# Fitting an antibody to an acidic protein surface

How do you grip a surface whose acidic and polar side chains are already well served by water? Burying such groups has a cost, and only a few hydrophobic residues lie among them. That is the problem posed by this site on a DUF2577 domain-containing protein from Caproiciproducens.

Target sequence: MEDNPYVKIVQLVRNQADRQIPTLFRLGTVISPNPLKIDVSSTVQDEGALFKNAALGELESGDSVLLVTLDGDQHFIILCKVVGV

Starting antibody Fv: VH: DVQLQESGPSLVKPSQTLSLTCSVTGDSVTRRAWSWIRKFPGNRLEYMGFVLQSGLAVYNPSLKSRISITRDTSKNQYYLDLNSVTTEDTATYYCANAKMEYWGQGTLVTVSA VL: DIVLTQSPATLSVTPGNSVSLSCRASQSISKYLHWYQQKSHESPRLLIKYVSKLMSGIPSRFSGSGSGTDFTLSINSVETEDFGMYFCQQGYNDGFTFGGGTKLEIK

Folding the sequences together gives this model.
Amino acid sequence: MEDNPYVKIVQLVRNQADRQIPTLFRLGTVISPNPLKIDVSSTVQDEGALFKNAALGELESGDSVLLVTLDGDQHFIILCKVVGV
Amino acid sequence: DVQLQESGPSLVKPSQTLSLTCSVTGDSVTRRAWSWIRKFPGNRLEYMGFVLQSGLAVYNPSLKSRISITRDTSKNQYYLDLNSVTTEDTATYYCANAKMEYWGQGTLVTVSA
Amino acid sequence: DIVLTQSPATLSVTPGNSVSLSCRASQSISKYLHWYQQKSHESPRLLIKYVSKLMSGIPSRFSGSGSGTDFTLSINSVETEDFGMYFCQQGYNDGFTFGGGTKLEIK
């Protein structure tokens, strides 16, 4: 039986998705809202590395945030505040 | 319901280290940032610093050479160590979450010879 | 450092009357101004966040206003349980500066 090209394409896409399943998401804690400083995985990120959701409300020290990493943890987008339930 | 309780000595001699414990119930010490605040005689409040969810501490610059805030996740506690105290460190010490929504009862610490 | 100046230092009022407490910041802090109440022998209690957001369980006679550098806590029809210290606090940066407080006392 010859290999099915469709099966090979599905396997390739699945393999690429598995390699990108490593979390692009990070949890962080706000150190200061002005100037903006976030502790991301025990590394302090400042305004040079941070972007935020334009609809994001005020941040305050101690807030937990969800971030998406860019450029191999060179830049982060703050998506939202998170709370425990 | 998050509850905080300070404990430690009520009297400390000058030049010694003031050491306080905050016991946290109703939440994990790793899920929030936690702070220490003190109130001097005369009703002046001073923020001292906080420890983040990661364990990184951020201190008031006026105290940074003398202060240490640490935690013990197994006991669900966090700590204040203030070195080289003087009589001017006499105050009521409060633990609180960093957002200051939950406060302990406060403990008066007197620094006296 | 951001300095918060509260005035008056003491405010005497007869229960039933309304009062306003002032907090002025040495630089703009946008809306990062919070209010606390501390009664005798009690811990501080957060009343209002972000100038005007009343915390759960706080009576509606409390309200806040202002922006930038000038902020006001208002108490409509003061009740006997309202007497005590009131502090403003800035959350604009990680300095967490408090005002010197206003003592609200019975006239």
């Amino acid at each position: 039986m010859e290999d099915n090209p469709y099966v090979k394409i599905v396997q390739l896409v699945r393999n690429q998705a598995d390699r990108q399943i490593p979390t692009l998401f990070r949890l962080g804690t706000v150190i200061s809202p002005n100037p903006l400083k976030i502790d991301v995985s025990s590394t302090v990120q400042d305004e040079g590395a941070l972007f935020k959701n334009a609809a994001l409300g005020e941040l305050e020290s101690g807030d937990s945030v969800l971030l998406v990493t860019l450029d191999g943890d060179q830049h982060f987008i703050i998506l939202c505040k998170v709370v425990g339930v | 319901d998050v509850q905080l309780q300070e404990s430690g000595p009520s009297l400390v001699k000058p030049s010694q280290t003031l050491s306080l414990t905050c016991s946290v119930t109703g939440d994990s010490v790793t899920r929030r940032a936690w702070s220490w605040i003190r109130k001097f005689p005369g009703n002046r409040l001073e923020y001292m610093g906080f420890v983040l969810q990661s364990g990184l501490a951020v201190y008031n610059p006026s105290l940074k050479s003398r202060i240490s805030i640490t935690r013990d996740t197994s006991k669900n506690q966090y700590y204040l160590d203030l070195n080289s105290v003087t009589t001017e460190d006499t105050a009521t010490y409060y633990c609180a979450n960093a957002k200051m929504e939950y406060w302990g009862q406060g403990t008066l610490v007197t620094v006296s010879a | 450092d951001i300095v918060l100046t509260q005035s008056p230092a003491t405010l005497s009022v007869t229960p039933g009357n309304s009062v306003s407490l002032s907090c002025r910041a040495s630089q703009s802090i946008s809306k990062y101004l919070h209010w606390y109440q501390q009664k005798s022998h009690e811990s501080p209690r957060l009343l209002i966040k972000y100038v005007s957001k009343l915390m759960s369980g706080i009576p509606s006679r409390f309200s806040g206003s202002g922006s930038g550098t000038d902020f006001t806590l208002s108490i409509n029809s003061v009740e006997t349980e309202d007497f005590g210290m009131y502090f403003c606090q800035q959350g604009y940066n990680d300095g967490f500066t408090f005002g010197g407080g206003t003592k609200l006392e019975i006239k």

All structures and binding effects here are computed predictions, not measurements. Antibody residues are marked heavy or light and numbered sequentially along each chain; unmarked residues belong to the target.

## Design 1

Light Y32 touches P33 and hydrogen-bonds to the L59 backbone, while light Y92 holds N34 through its own backbone. What is the net effect of light Y to F at position 32 with light Y to H at position 92?

Result: A predicted net loss in binding. Light H92 keeps the N34 bonds. Light F32 touches P33 and E58 but has no hydroxyl for L59, a plausible cause, although neither substitution is tested alone.

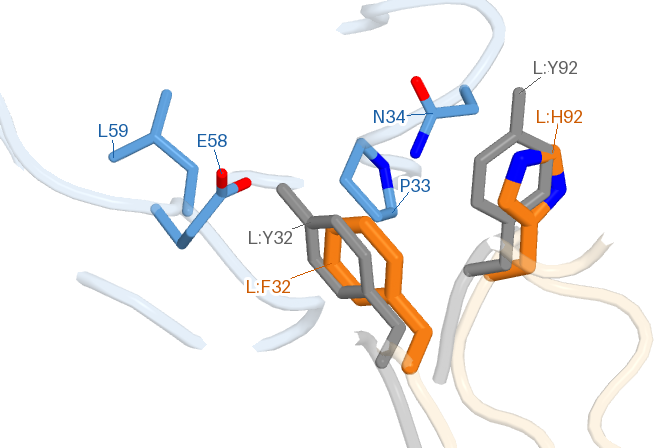
Light Y to F at position 32 and Y to H at position 92, with old side chains gray, new ones orange, and target P33, N34, E58 and L59 blue. These views use one predicted model apiece and draw its polar contacts as dashes; the description keeps to bonds found in a majority of the models.

## Design 2

Heavy L56 grazes D39 and V44. How does heavy L to A at position 56 affect affinity?

Result: No discernible effect is predicted. Alanine makes no lasting contact, which suggests the leucine contributes little. The starting antibody remains the working design.

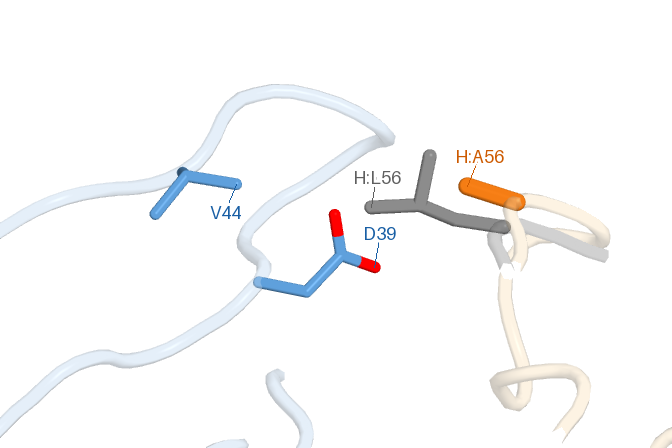
Heavy L to A at position 56, with target D39 and V44.

## Design 3

Light Y50, in CDR-L2, rests against E58. Is light Y to F at position 50 worth pursuing?

Result: Yes, it is predicted to bind better, and it becomes the working design. The ring now lies against both E58 and E60, though heavy F50 leaves I31. Without its hydroxyl, the ring may fit better along the glutamates' carbon stems.

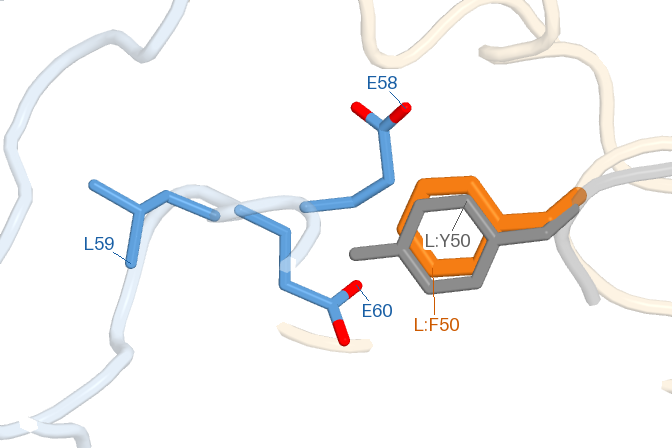
Light Y to F at position 50, with target E58, L59 and E60.

## Design 4

Heavy L56 now leans on D39, and light N93 skims S32, P33, N34 and S61. After heavy L to R at position 56 and light N to T at position 93, does the antibody attach better?

Result: Yes, modelled attachment improves, and both substitutions carry forward. Arginine forms a salt bridge with D39, touches V44 and hydrogen-bonds to the S42 backbone, while heavy L52 slips from T29. Light T93 stays peripheral, so arginine is the likelier contributor, though the pair leaves that unproven.

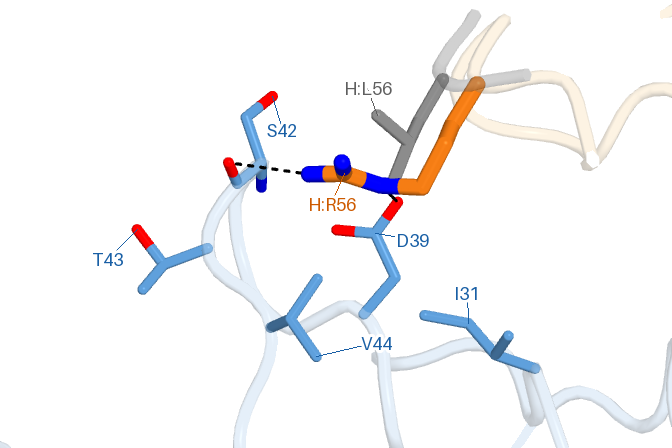
Heavy L to R at position 56, with target D39, S42 and V44.

## Design 5

Light F50 covers E58 and E60. Would light F to D at position 50 bind more weakly than the working design, or more strongly?

Result: More weakly, the prediction says. Aspartate makes no stable contact, and a new bridge from heavy K99 to E60 does not compensate. Losing the ring and placing an acid near two glutamates probably both hurt.

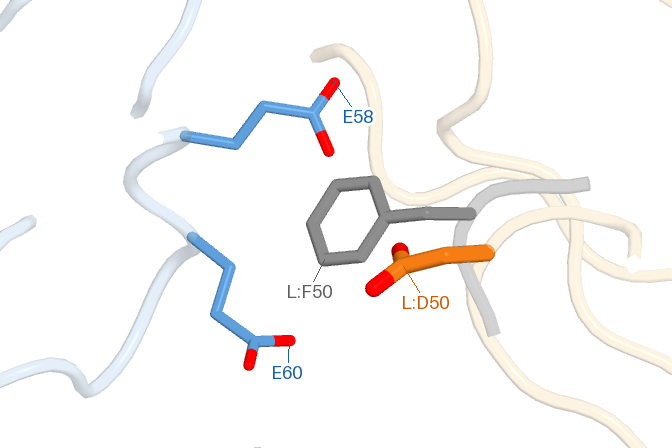
Light F to D at position 50, with target E58 and E60.

## Design 6

Heavy K99, in CDR-H3, lies against E60 and forms a salt bridge with D63. What is the net effect of heavy K to H at position 99?

Result: No net effect on computed binding, so lysine stays. Histidine still touches E60, and its hydrogen bonds to D63 and the S61 backbone may offset the lost bridge.

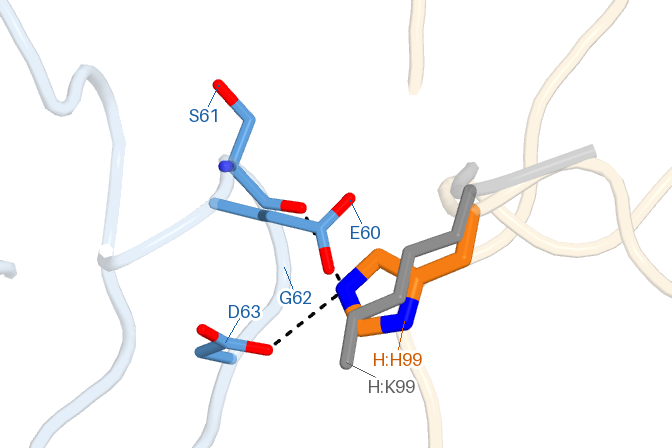
Heavy K to H at position 99, with target E60, S61 and D63.

## Design 7

Heavy K99 pairs with D63, and light Y92 bonds to N34. What happens to affinity with heavy K to R at position 99 and light Y to I at position 92?

Result: Predicted affinity falls sharply. Arginine bridges both E60 and D63, but light I92 loses a backbone hydrogen bond to N34, and light Y32 loses a bond it has acquired to E58. Branched isoleucine may disturb CDR-L3, though arginine could share the blame.

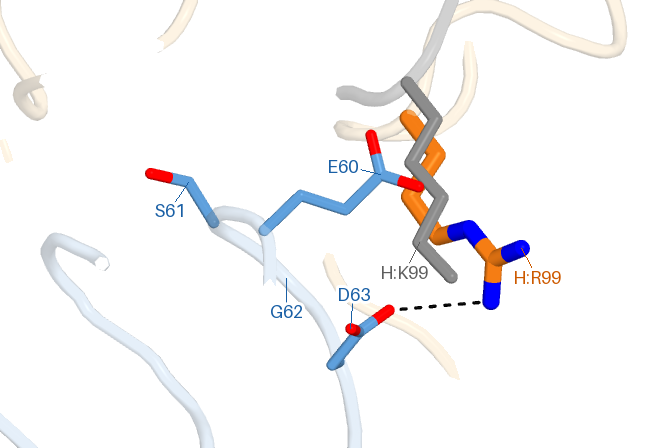
Heavy K to R at position 99, with target E60 and D63.

## Design 8

Heavy L52 only brushes the strands around T29, I31 and D39, and light K31 has no settled partner. Is heavy L to I at position 52 with light K to N at position 31 worth pursuing?

Result: Yes, better binding is predicted, and both join the working design. Isoleucine nestles against T29 and D39, and heavy Q53 regains a hydrogen bond to T29. Light N31 bonds to E58 as light Y32 gives up that bond. Closer packing, the new polar contact or both may be responsible.

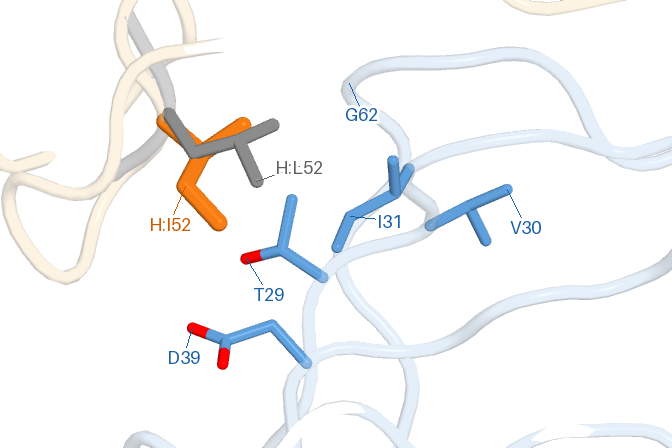
Heavy L to I at position 52, with target T29, I31 and D39.

## Design 9

Heavy R31 grazes G84 and V85, while heavy Q53 hydrogen-bonds to T29, S64 and the G62 backbone. Would heavy R to M at position 31 with heavy Q to P at position 53 weaken or strengthen binding?

Result: Probably neither; the predictions are roughly equal, and the pair is set aside. Methionine skims S64, and proline touches T29 but loses the hydrogen bonds. New packing by neighboring CDR-H2 residues against I31 and S42 may compensate.

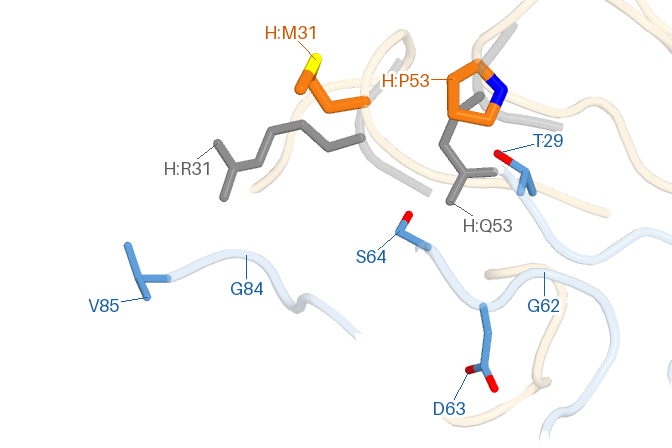
Heavy Q to P at position 53 and R to M at position 31, with target T29, G62, S64, G84 and V85.

## Design 10

Heavy R31 has only that faint contact with the target's C-terminus. What is the net effect of heavy R to M at position 31 alone?

Result: No net effect is predicted, and arginine stays. Methionine finds no lasting partner, consistent with a position at the interface's fringe.

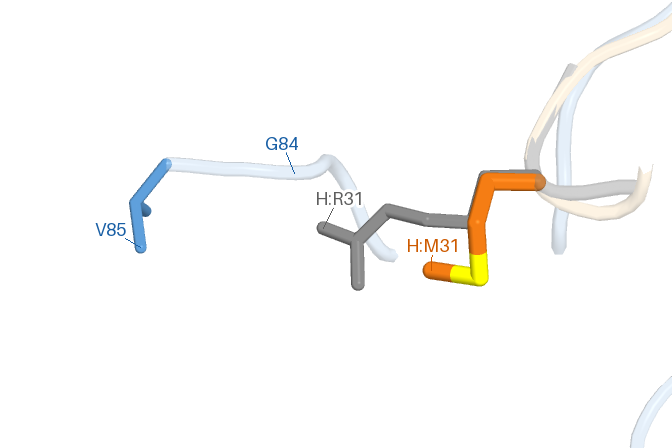
Heavy R to M at position 31, with target G84 and V85.

## Design 11

Heavy R56 engages D39, S42 and V44, while light D94 rests on I31 and S32. How does affinity respond to heavy R to L at position 56 with light D to Q at position 94?

Result: Computed affinity decreases. Light Q94 keeps the same neighbors, but leucine gives up the D39 salt bridge and S42 hydrogen bond. This supports a role for arginine, again without isolating it.

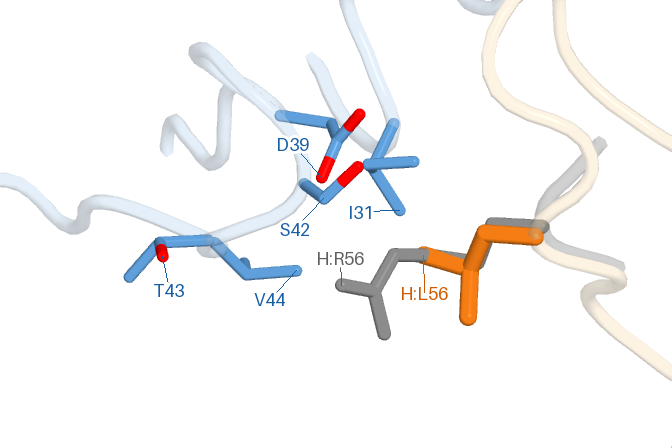
Heavy R to L at position 56, with target D39, S42 and V44.

## Design 12

Heavy V58 just reaches I31. After heavy V to I at position 58, does the antibody attach better?

Result: No, modelled attachment is about as before, so valine stays. Isoleucine meets I31 more fully, but the extra hydrophobic contact apparently adds little.

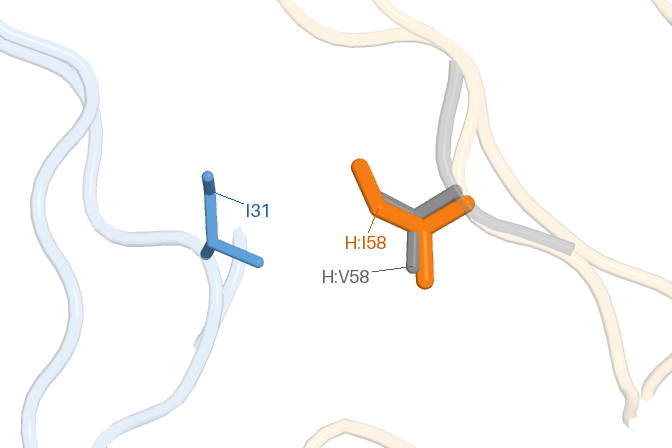
Heavy V to I at position 58, with target I31.

## Design 13

Light K53 forms a salt bridge with E58, and light T93 sits loosely near S32, P33, N34 and S61. Would light K to Y at position 53 with light T to Y at position 93 make binding weaker or stronger?

Result: Weaker binding is expected. Light Y53 loses the bridge, light Y93 merely brushes N34, and neighboring light Y92 loses its backbone bonds to N34. Either the missing charge or a disturbed CDR-L3 could explain the decline.

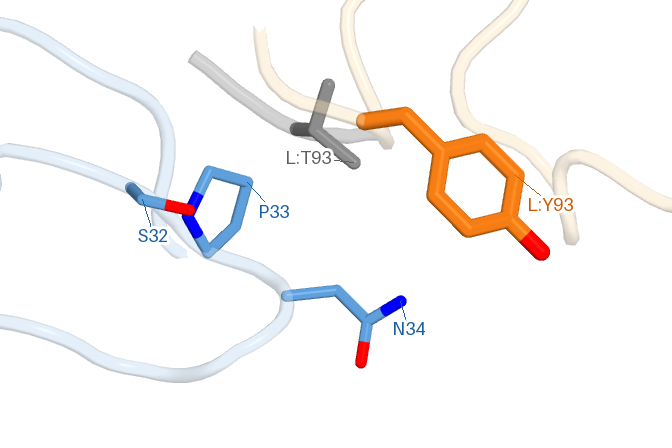
Light T to Y at position 93, with target S32, P33 and N34.

## Design 14

Heavy K99 still meets E60 and D63, and light Y92 holds N34. What is the net effect of heavy K to Y at position 99 with light Y to L at position 92?

Result: A large predicted loss in binding. Heavy Y99 trades the D63 salt bridge for hydrogen bonds, light L92 loses a backbone bond to N34, and light D94 leaves I31 and S32. Because histidine tolerates losing that bridge, suspicion falls on CDR-L3, although tyrosine's bulk may also matter.

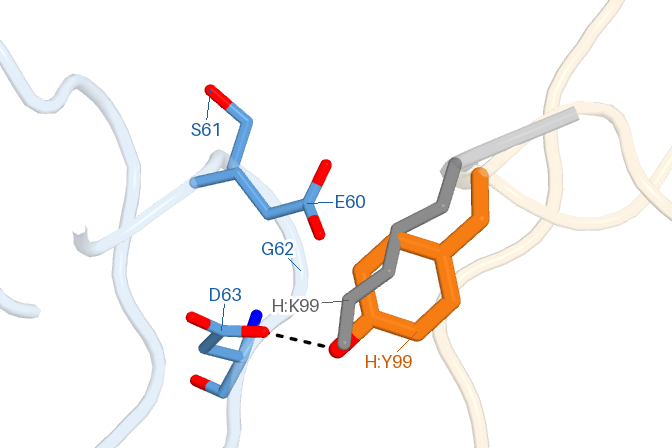
Heavy K to Y at position 99, with target E60, G62 and D63.

## Design 15

Heavy V58 lightly contacts I31, while light Y92 lies against N34. Is heavy V to E at position 58 with light Y to N at position 92 worth pursuing?

Result: No, it is predicted to bind worse. Light N92 exchanges a backbone bond to N34 for a side-chain bond, and light D94 again leaves I31 and S32. Glutamate puts a charge against hydrophobic I31, so either substitution could be costly.

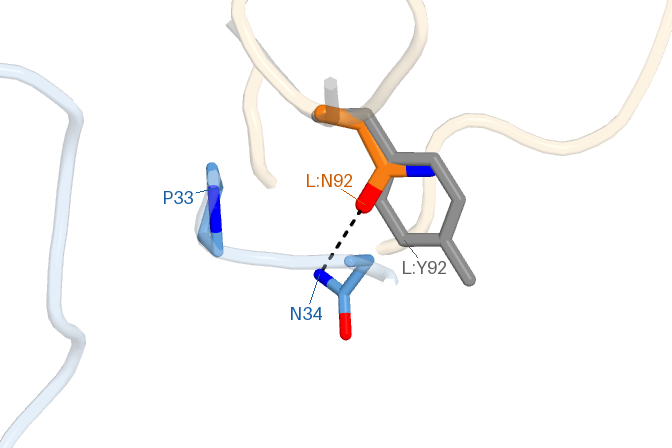
Light Y to N at position 92, with target P33 and N34.

## What does this target want?

The best overall is design 8: VH: DVQLQESGPSLVKPSQTLSLTCSVTGDSVTRRAWSWIRKFPGNRLEYMGFVIQSGRAVYNPSLKSRISITRDTSKNQYYLDLNSVTTEDTATYYCANAKMEYWGQGTLVTVSA VL: DIVLTQSPATLSVTPGNSVSLSCRASQSISNYLHWYQQKSHESPRLLIKFVSKLMSGIPSRFSGSGSGTDFTLSINSVETEDFGMYFCQQGYTDGFTFGGGTKLEIK

It carries heavy I52 and R56 with light N31, F50 and T93. It is predicted to bind far better than the start, with moderate confidence in the modelled interface.

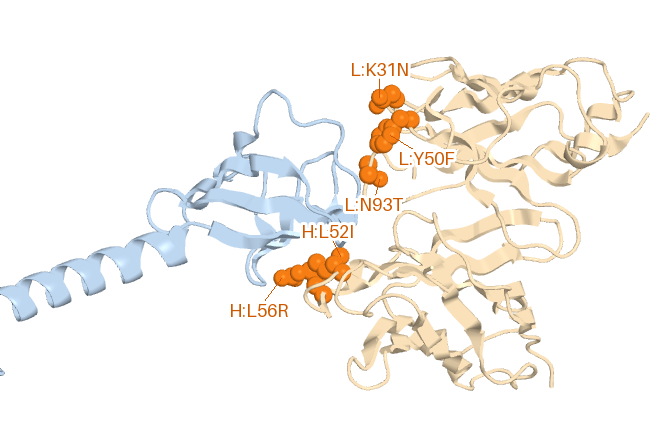
The final complex, with the target pale blue, the antibody pale orange and side chains that differ from the start as orange spheres.

The predictions favor meeting the target's acids with positive charges and hydrogen-bond donors: heavy R56 at D39, heavy K99 (or histidine) at D63, light K53 and N31 at E58, and the unvaried light K49 at E60. They also favor close packing, from heavy I52 against T29 and D39 and from light F50 across E58 and E60, the only gain traced to a single substitution.

Paired substitutions suggest keeping tyrosine at light positions 32 and 92 and a small residue at light 93, preserving the bonds to L59 and N34. Extra hydrophobicity at heavy 31 or 58 brings no predicted gain. The predictions disfavor an acid at light 50, possibly one at heavy 58, and changes that loosen CDR-L3's backbone hold on N34.